Our target is a bacterial ATP-binding protein. The site we are looking at combines a helical stretch near the start of the chain with neighbouring strands and loops, and it offers many hydrophobic side chains interspersed with polar and charged ones.

Here is the target sequence: MGKFESLLNRMDALTEQRMGVTIHLNGLPVRAVEFHFLSEMGPVSGDGISYVIFTRSITPRRNDSVMVNGDTFIVTRILRCNGKPHIFIESE

And here is the starting minibinder, 66 residues long: SKIKKEIKEFLKKYVKKFSKEEIKEYIEIIDEMSEEDALEAAKYYVGFLFPIKELKEFLKFLKENQ

Backbone model:
């Protein structure tokens, strides 16, 4: 493991510890962190909130069901953020 | 050192969720990075750390230093 990767792992640990939430992906509890995005940042239009999944070995797919704070959403797009699934969600 | 200095200034000024000690932990990790690595790391973490208004300011900074 390279030095930069080790430093990013330390940043990931702090980020998950400080800001992590449990969401449910098709009923499976996973740890995720809210990612605020703007249309100017990348391929997704509009501004909003997305989730980066910090639980390892999770492979989300479009149309997966996501429950956040008791509300249900559907995964509409999946990108990657520092090697982690970065999911975008919308109300059904 | 300009890039790392500016990133640390953004963290201190705009990340209101965290105490000074918590910000210090992020700064310590950034200090161990090169300028290029710190810029790359900032791109990964910007959406976690900043509210929307401050995010726009930080993105402008990132574009100017690529």

Every structure and every effect on binding that I describe is a computational prediction, with no measurement behind it. In each round, a script makes one or more changes to the working design, the best binder so far, and we compare the two.

We begin with Phe48Gly, in the binder's third helix, and this binder is predicted to underperform the working design by a wide margin. The phenylalanine ring reaches from Thr15 on the target's helix across to its Val33, Phe35, Val52 and Phe54. Glycine has no side chain and makes only a backbone hydrogen bond to target His36. We have probably emptied a hydrophobic pocket, so Phe48 stays.

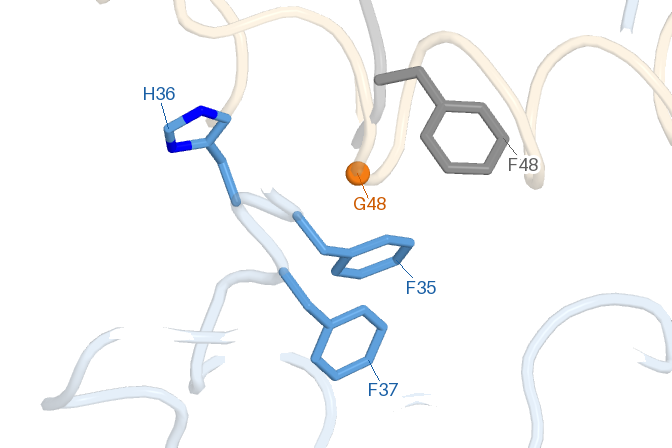
Phe48Gly near target Phe35, His36 and Phe37, with the old binder laid onto the new pose, the old side chain gray, the new residue orange and target residues blue. The close-ups each come from a single predicted structure, whose polar contacts are dashed; the text follows the consensus of the predictions, so the two can differ.

Next door, the predicted effect of Leu49Phe is reduced engagement of the target. Leucine only grazes target Met19, whereas phenylalanine rests against it. Elsewhere, though, binder Tyr44 loses target Leu8 and binder Leu59 loses target Met41. The bigger ring may gain its contact by unsettling the wider fit, and we keep leucine.

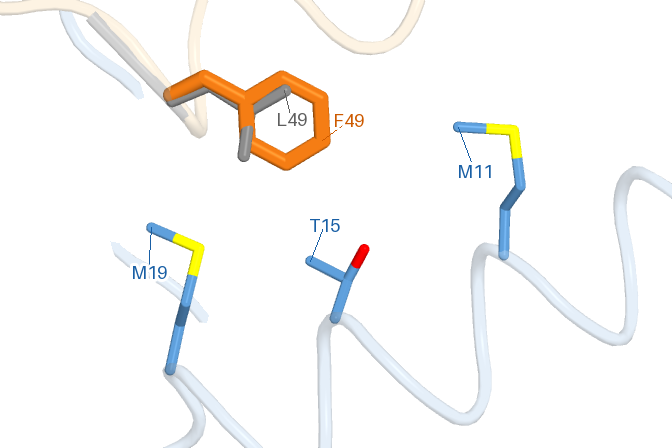
Leu49Phe with target Met11, Thr15 and Met19.

In round three, the Asp37Lys variant is expected to bind on par with the working design. Either side chain, here in the third helix, lies against target Phe4. Reversing the charge makes little difference, which suggests that this contact does not depend on its sign. We stay with aspartate.

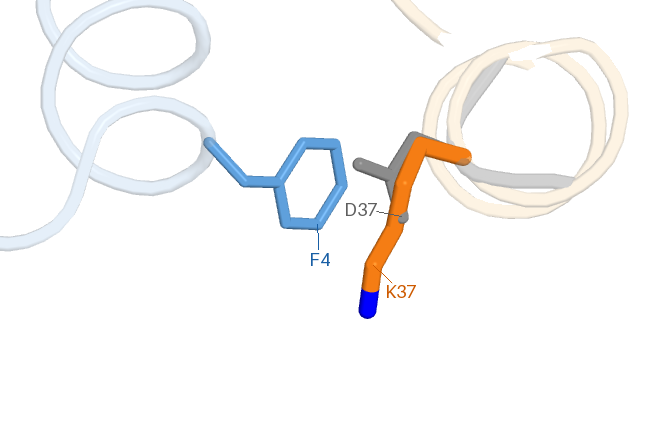
Asp37Lys beside target Phe4.

Round four pairs Glu22Pro with Leu59Phe, and the prediction marks the pair as affinity-enhancing. In the binder's loop before the second helix, glutamate forms a salt bridge with target Arg18. Proline gives that up but nestles against the target's Leu14, Arg18 and Met19, and it may also stiffen the loop. In the fourth helix, leucine touches target Leu38 and Met41, while phenylalanine keeps only Met41. We cannot divide the credit, and both changes enter the working design.

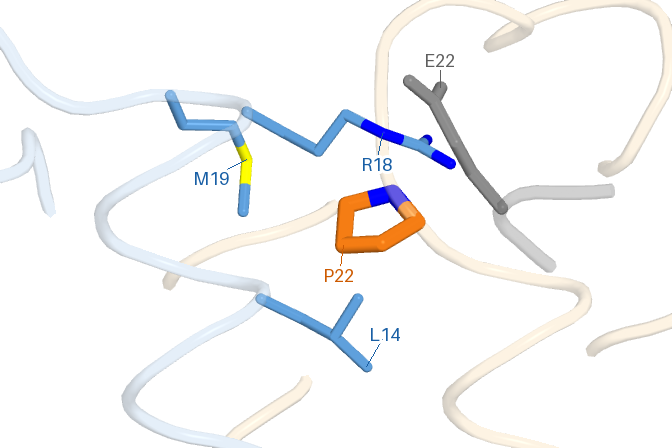
Glu22Pro with target Leu14, Arg18 and Met19, the old binder laid onto the new pose.

Now the binder with Glu32Ile is predicted to match the working design. This second-helix position loses its salt bridge to target Arg10, stays against Leu7 and picks up a backbone hydrogen bond to Lys3. The salt bridge seems dispensable, but with no overall gain we keep glutamate.

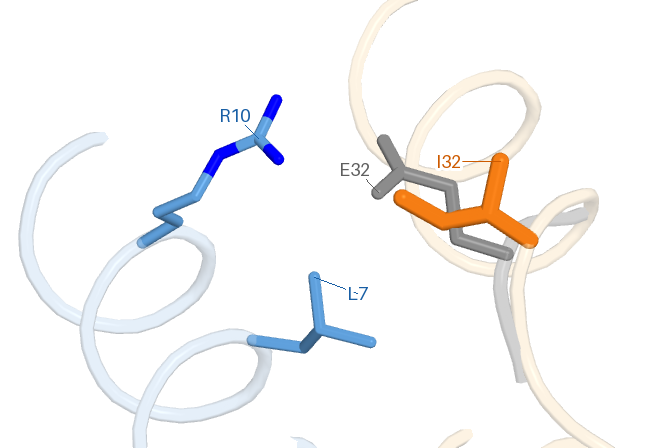
Glu32Ile with target Leu7 and Arg10.

With Tyr44Asp, modelled engagement of the target improves. By now this third-helix tyrosine only brushes target Phe35, and aspartate makes similarly faint contact with Phe35 and Cys81. Meanwhile, binder Tyr45 settles against target Asp12, and binder Phe48 reaches Cys81. Perhaps removing an underused ring lets its neighbours seat better. Asp44 joins the working design.

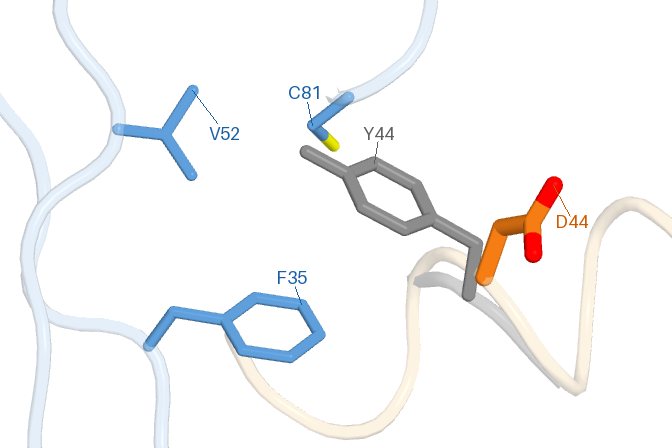
Tyr44Asp with target Phe35, Val52 and Cys81.

In round seven, we expect weaker binding from the Leu55Phe variant. From the fourth helix, leucine fits among the target's His36, Phe37, Leu38 and Met41, but phenylalanine retains only Phe37. Binder Lys56 also loses its salt bridge to target Asp47. Both side chains are hydrophobic, so shape is the likely issue, and leucine stays.

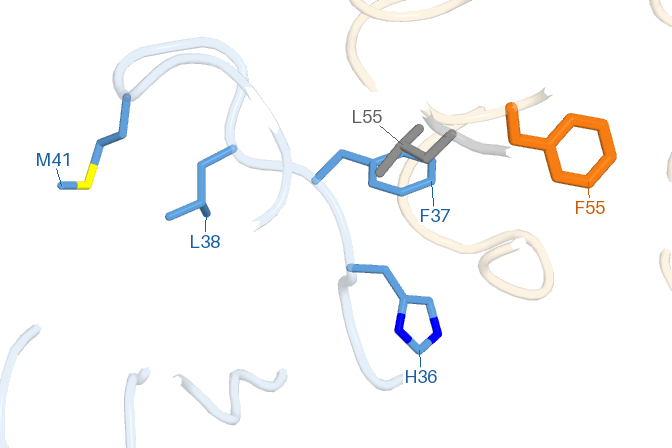
Leu55Phe with target His36, Phe37, Leu38 and Met41.

Ile29Lys and Asp37Ser come together, and the prediction labels them strongly affinity-reducing. In the working design, the second helix's Ile29 lies against target Leu7, Arg10 and Met11, and binder Asp37 against target Phe4. The variant cannot be placed on the target with confidence, so we have no new contacts to read. I suspect the positive charge brought into a greasy patch beside an arginine, but neither change is tested alone. We discard both.

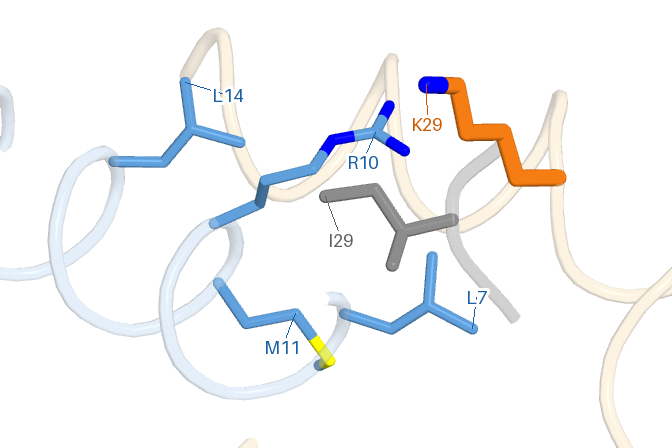
Ile29Lys with target Leu7, Arg10, Met11 and Leu14, the variant laid onto the earlier design's pose.

The binder with Asp37Tyr and Ile52Asn is predicted to fall short of the working design. Tyrosine keeps the contact with target Phe4. In the fourth helix, isoleucine sits against the target's Leu38 and Gly48, whereas the polar asparagine only skims its His36, Phe37 and Leu38. That lost hydrophobic contact is a plausible cause, though the pairing leaves it open. Neither change is kept.

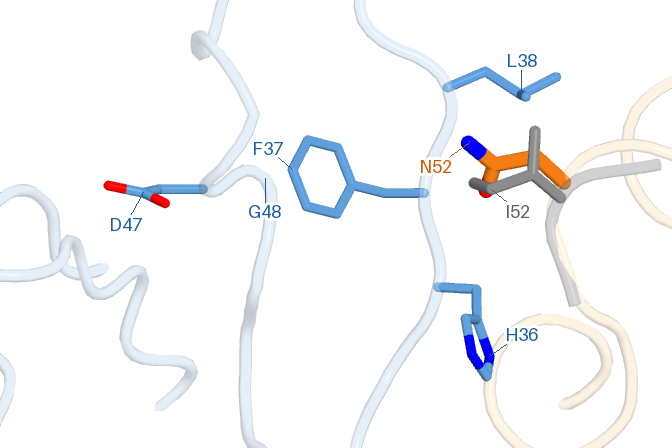
Ile52Asn with target His36, Phe37, Leu38, Asp47 and Gly48.

Round ten is Lys20Tyr, and computed engagement drops sharply. This loop lysine makes a backbone hydrogen bond to target Arg18, while tyrosine finds no lasting contact. The binder's Glu21 and Pro22 also slip off target Met19. Since tyrosine has the same backbone atoms, I infer that the loop shifts as a whole. We keep lysine.

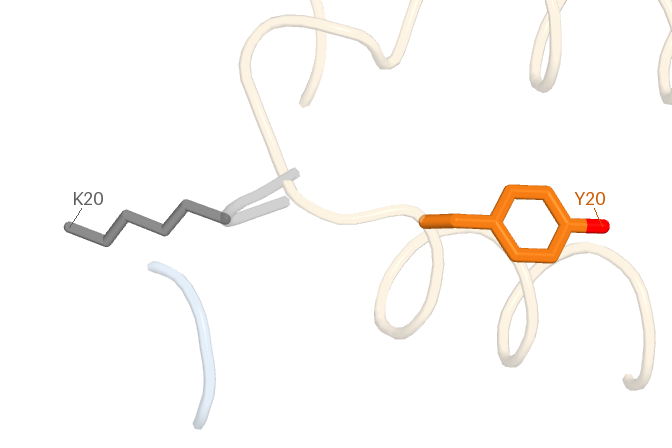
Lys20Tyr, with the old binder laid onto the new pose and no target residue close enough to draw.

The variant carrying Leu55Asn and Phe59Glu is expected to bind far more weakly than the working design. Asn55 trades leucine's broad contact for a glancing touch on target Phe37, and Glu59 moves from target Met41 to that same Phe37. Binder Phe50 also loses its backbone hydrogen bond to target His36. Together, these polar residues probably leave the patch around the target's Leu38 and Met41 poorly covered, so we pass on both.

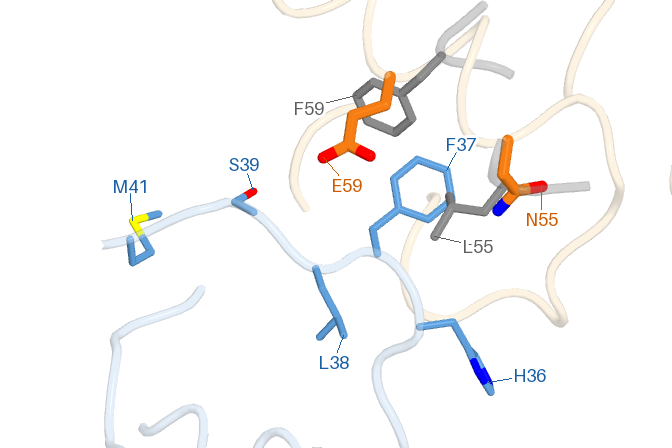
Leu55Asn and Phe59Glu with target His36, Phe37, Leu38, Ser39 and Met41.

Back in the third helix, Ala41Arg is predicted to reduce affinity. Alanine sits just within reach of target Phe4, Leu8 and Met11, and arginine presses against Phe4 and Leu8. But binder Glu40 loses target Phe4, and binder Tyr45 no longer rests on target Leu8 and Asp12. The long side chain seems to crowd out its neighbours, and alanine stays.

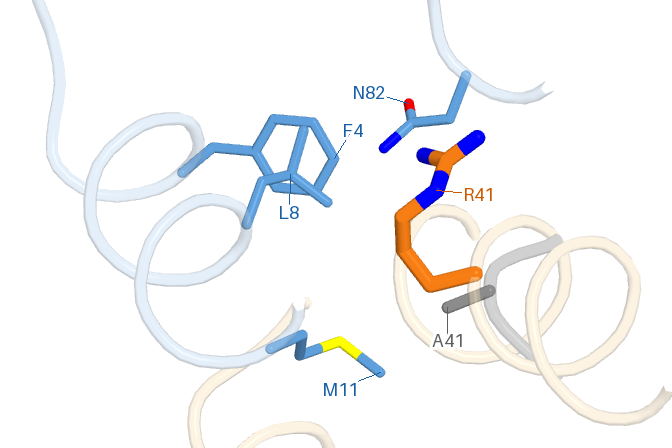
Ala41Arg with target Phe4, Leu8, Met11 and Asn82.

In round thirteen, the binder with Pro22Glu and Ile52Pro trails the working design by a long way in the prediction. Glutamate restores the salt bridge to target Arg18 but gives up Leu14 and Met19. Pro52 only grazes target His36 and Leu38 and, lacking a backbone amide hydrogen, may distort the fourth helix. Either change could contribute, and we take neither.

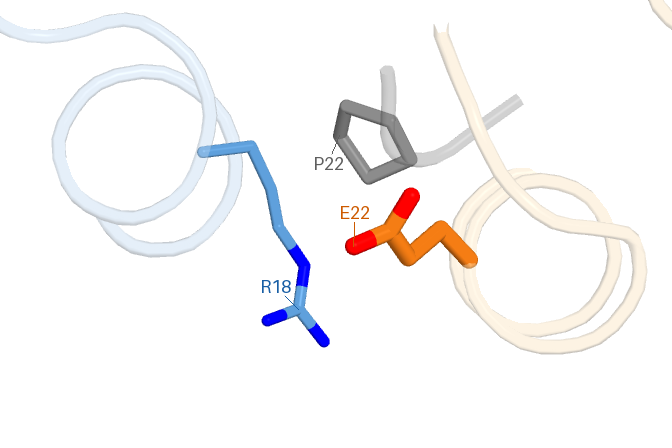
Pro22Glu beside target Arg18, with the old binder laid onto the new pose.

For Ala41Trp, the modelled effect is a large loss of engagement. Tryptophan makes fuller contact than alanine with target Leu8 and Met11. Yet binder Tyr45 again loses target Leu8, and binder Gly47 loses its backbone-to-backbone hydrogen bond with target His36. Taken with arginine, this suggests too little room for bulk, whether charged or aromatic. We keep alanine.

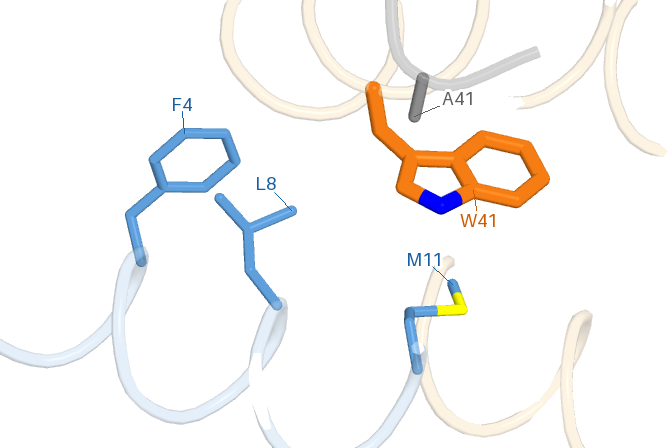
Ala41Trp with target Phe4, Leu8 and Met11.

One residue earlier, the Glu40Phe variant is expected to bind about as well as the working design. Glutamate leans on target Phe4, while the new ring makes no consistent contact. This looks like a peripheral position, where a nearby aromatic partner is no guarantee of stacking. Glutamate stays.

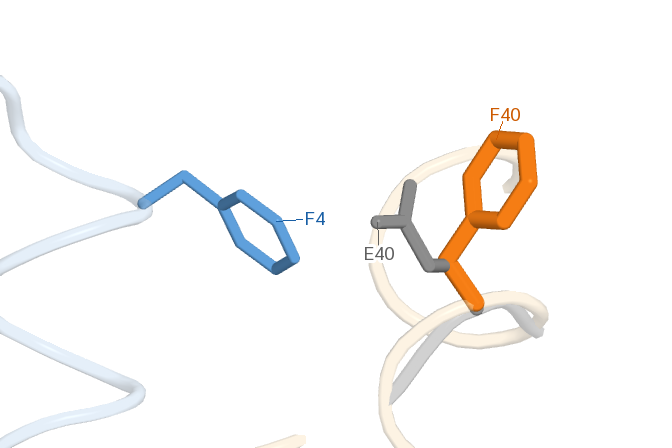
Glu40Phe near target Phe4.

Pro22Glu returns, now with Phe48Met, and the pair is computed to be strongly affinity-reducing. Methionine keeps the ring's partners apart from target Cys81, though a flexible chain may fill the pocket less snugly. Glu22 again trades target Leu14 and Met19 for the Arg18 salt bridge, while binder Glu25 loses its own bridge to that arginine. We cannot separate these effects, and both changes are dropped.

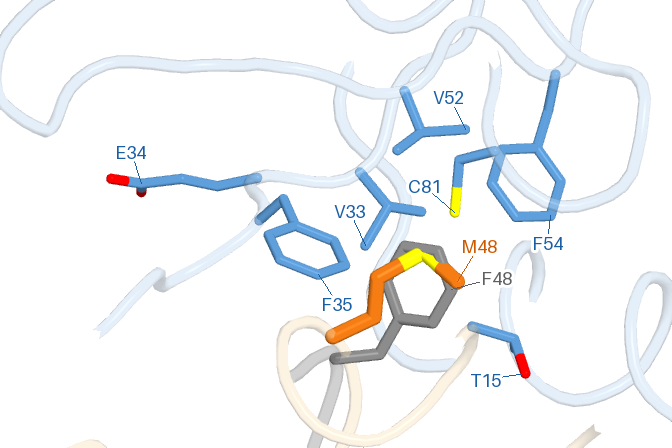
Phe48Met with target Thr15, Val33, Glu34, Phe35, Val52, Phe54 and Cys81.

In round seventeen, the binder with Asp44Thr is predicted to hold level with the working design. Threonine, like aspartate, only brushes target Phe35 and Cys81. So the earlier gain here probably owes more to shedding the tyrosine than to adding a negative charge. We keep aspartate.

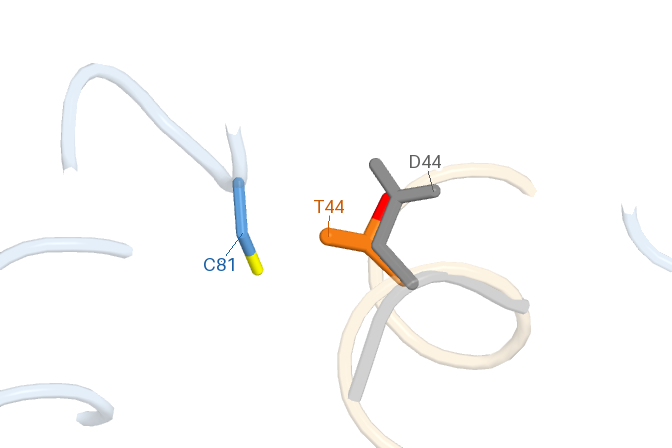
Asp44Thr near target Cys81.

With Glu21Arg and Glu32Asp together, predicted engagement is comparable to that of the working design. In the loop, arginine lies against target Met19 just as glutamate does. The shorter Asp32 keeps target Leu7 and the backbone hydrogen bond to Lys3, but loses the Arg10 salt bridge, again with no evident cost. Neither change is carried forward.

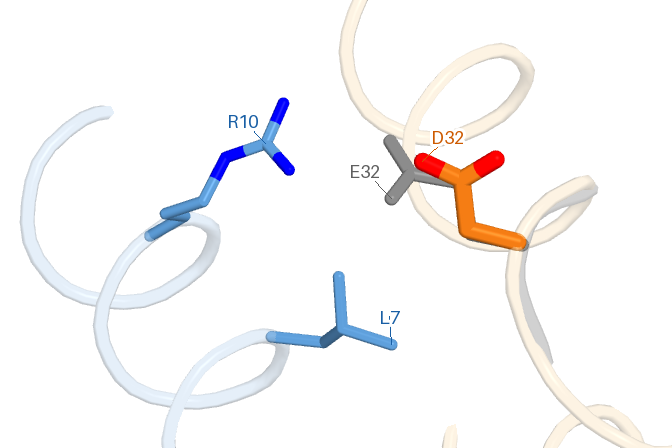
Glu32Asp with target Leu7 and Arg10.

That leaves us with a best design carrying Glu22Pro, Tyr44Asp and Leu59Phe. It is predicted to bind far better than the starting binder, and its interface is modelled with confidence.

Here is its sequence: SKIKKEIKEFLKKYVKKFSKEPIKEYIEIIDEMSEEDALEAAKDYVGFLFPIKELKEFFKFLKENQ

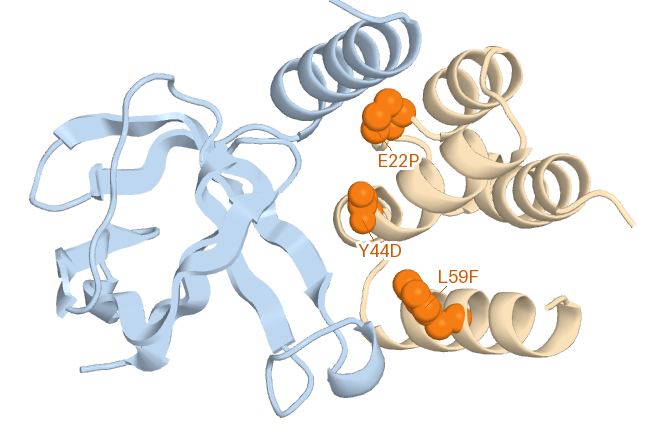
The whole final complex, with the target pale blue, the binder pale orange and the side chains that differ from the start as orange spheres.

So what does this target want? The predictions favor an aromatic anchor at binder position 48, filling the pocket around target Phe35, Val52 and Phe54. Over the patch around target Leu38 and Met41, they favor leucine at 55 and, on the evidence of paired changes, hydrophobic residues at 52 and 59. Along the target's helix, paired changes likewise point to proline at 22 and isoleucine at 29, while the loop does better with lysine than tyrosine at 20. The best model also keeps hydrogen bonds from binder Tyr26 and Tyr45 to target Thr15 and Asp12 respectively, and from the binder's backbone at 47 and 50 to target His36.

Elsewhere on the binder, the predictions favor restraint, with alanine at 41, a small polar residue at 44 and leucine at 49. Positions 21, 32, 37 and 40 tolerate some variety. What they advise against is hollowing out the anchor, putting polar residues on the hydrophobic patches, and adding bulk that wins a local contact at its neighbours' expense.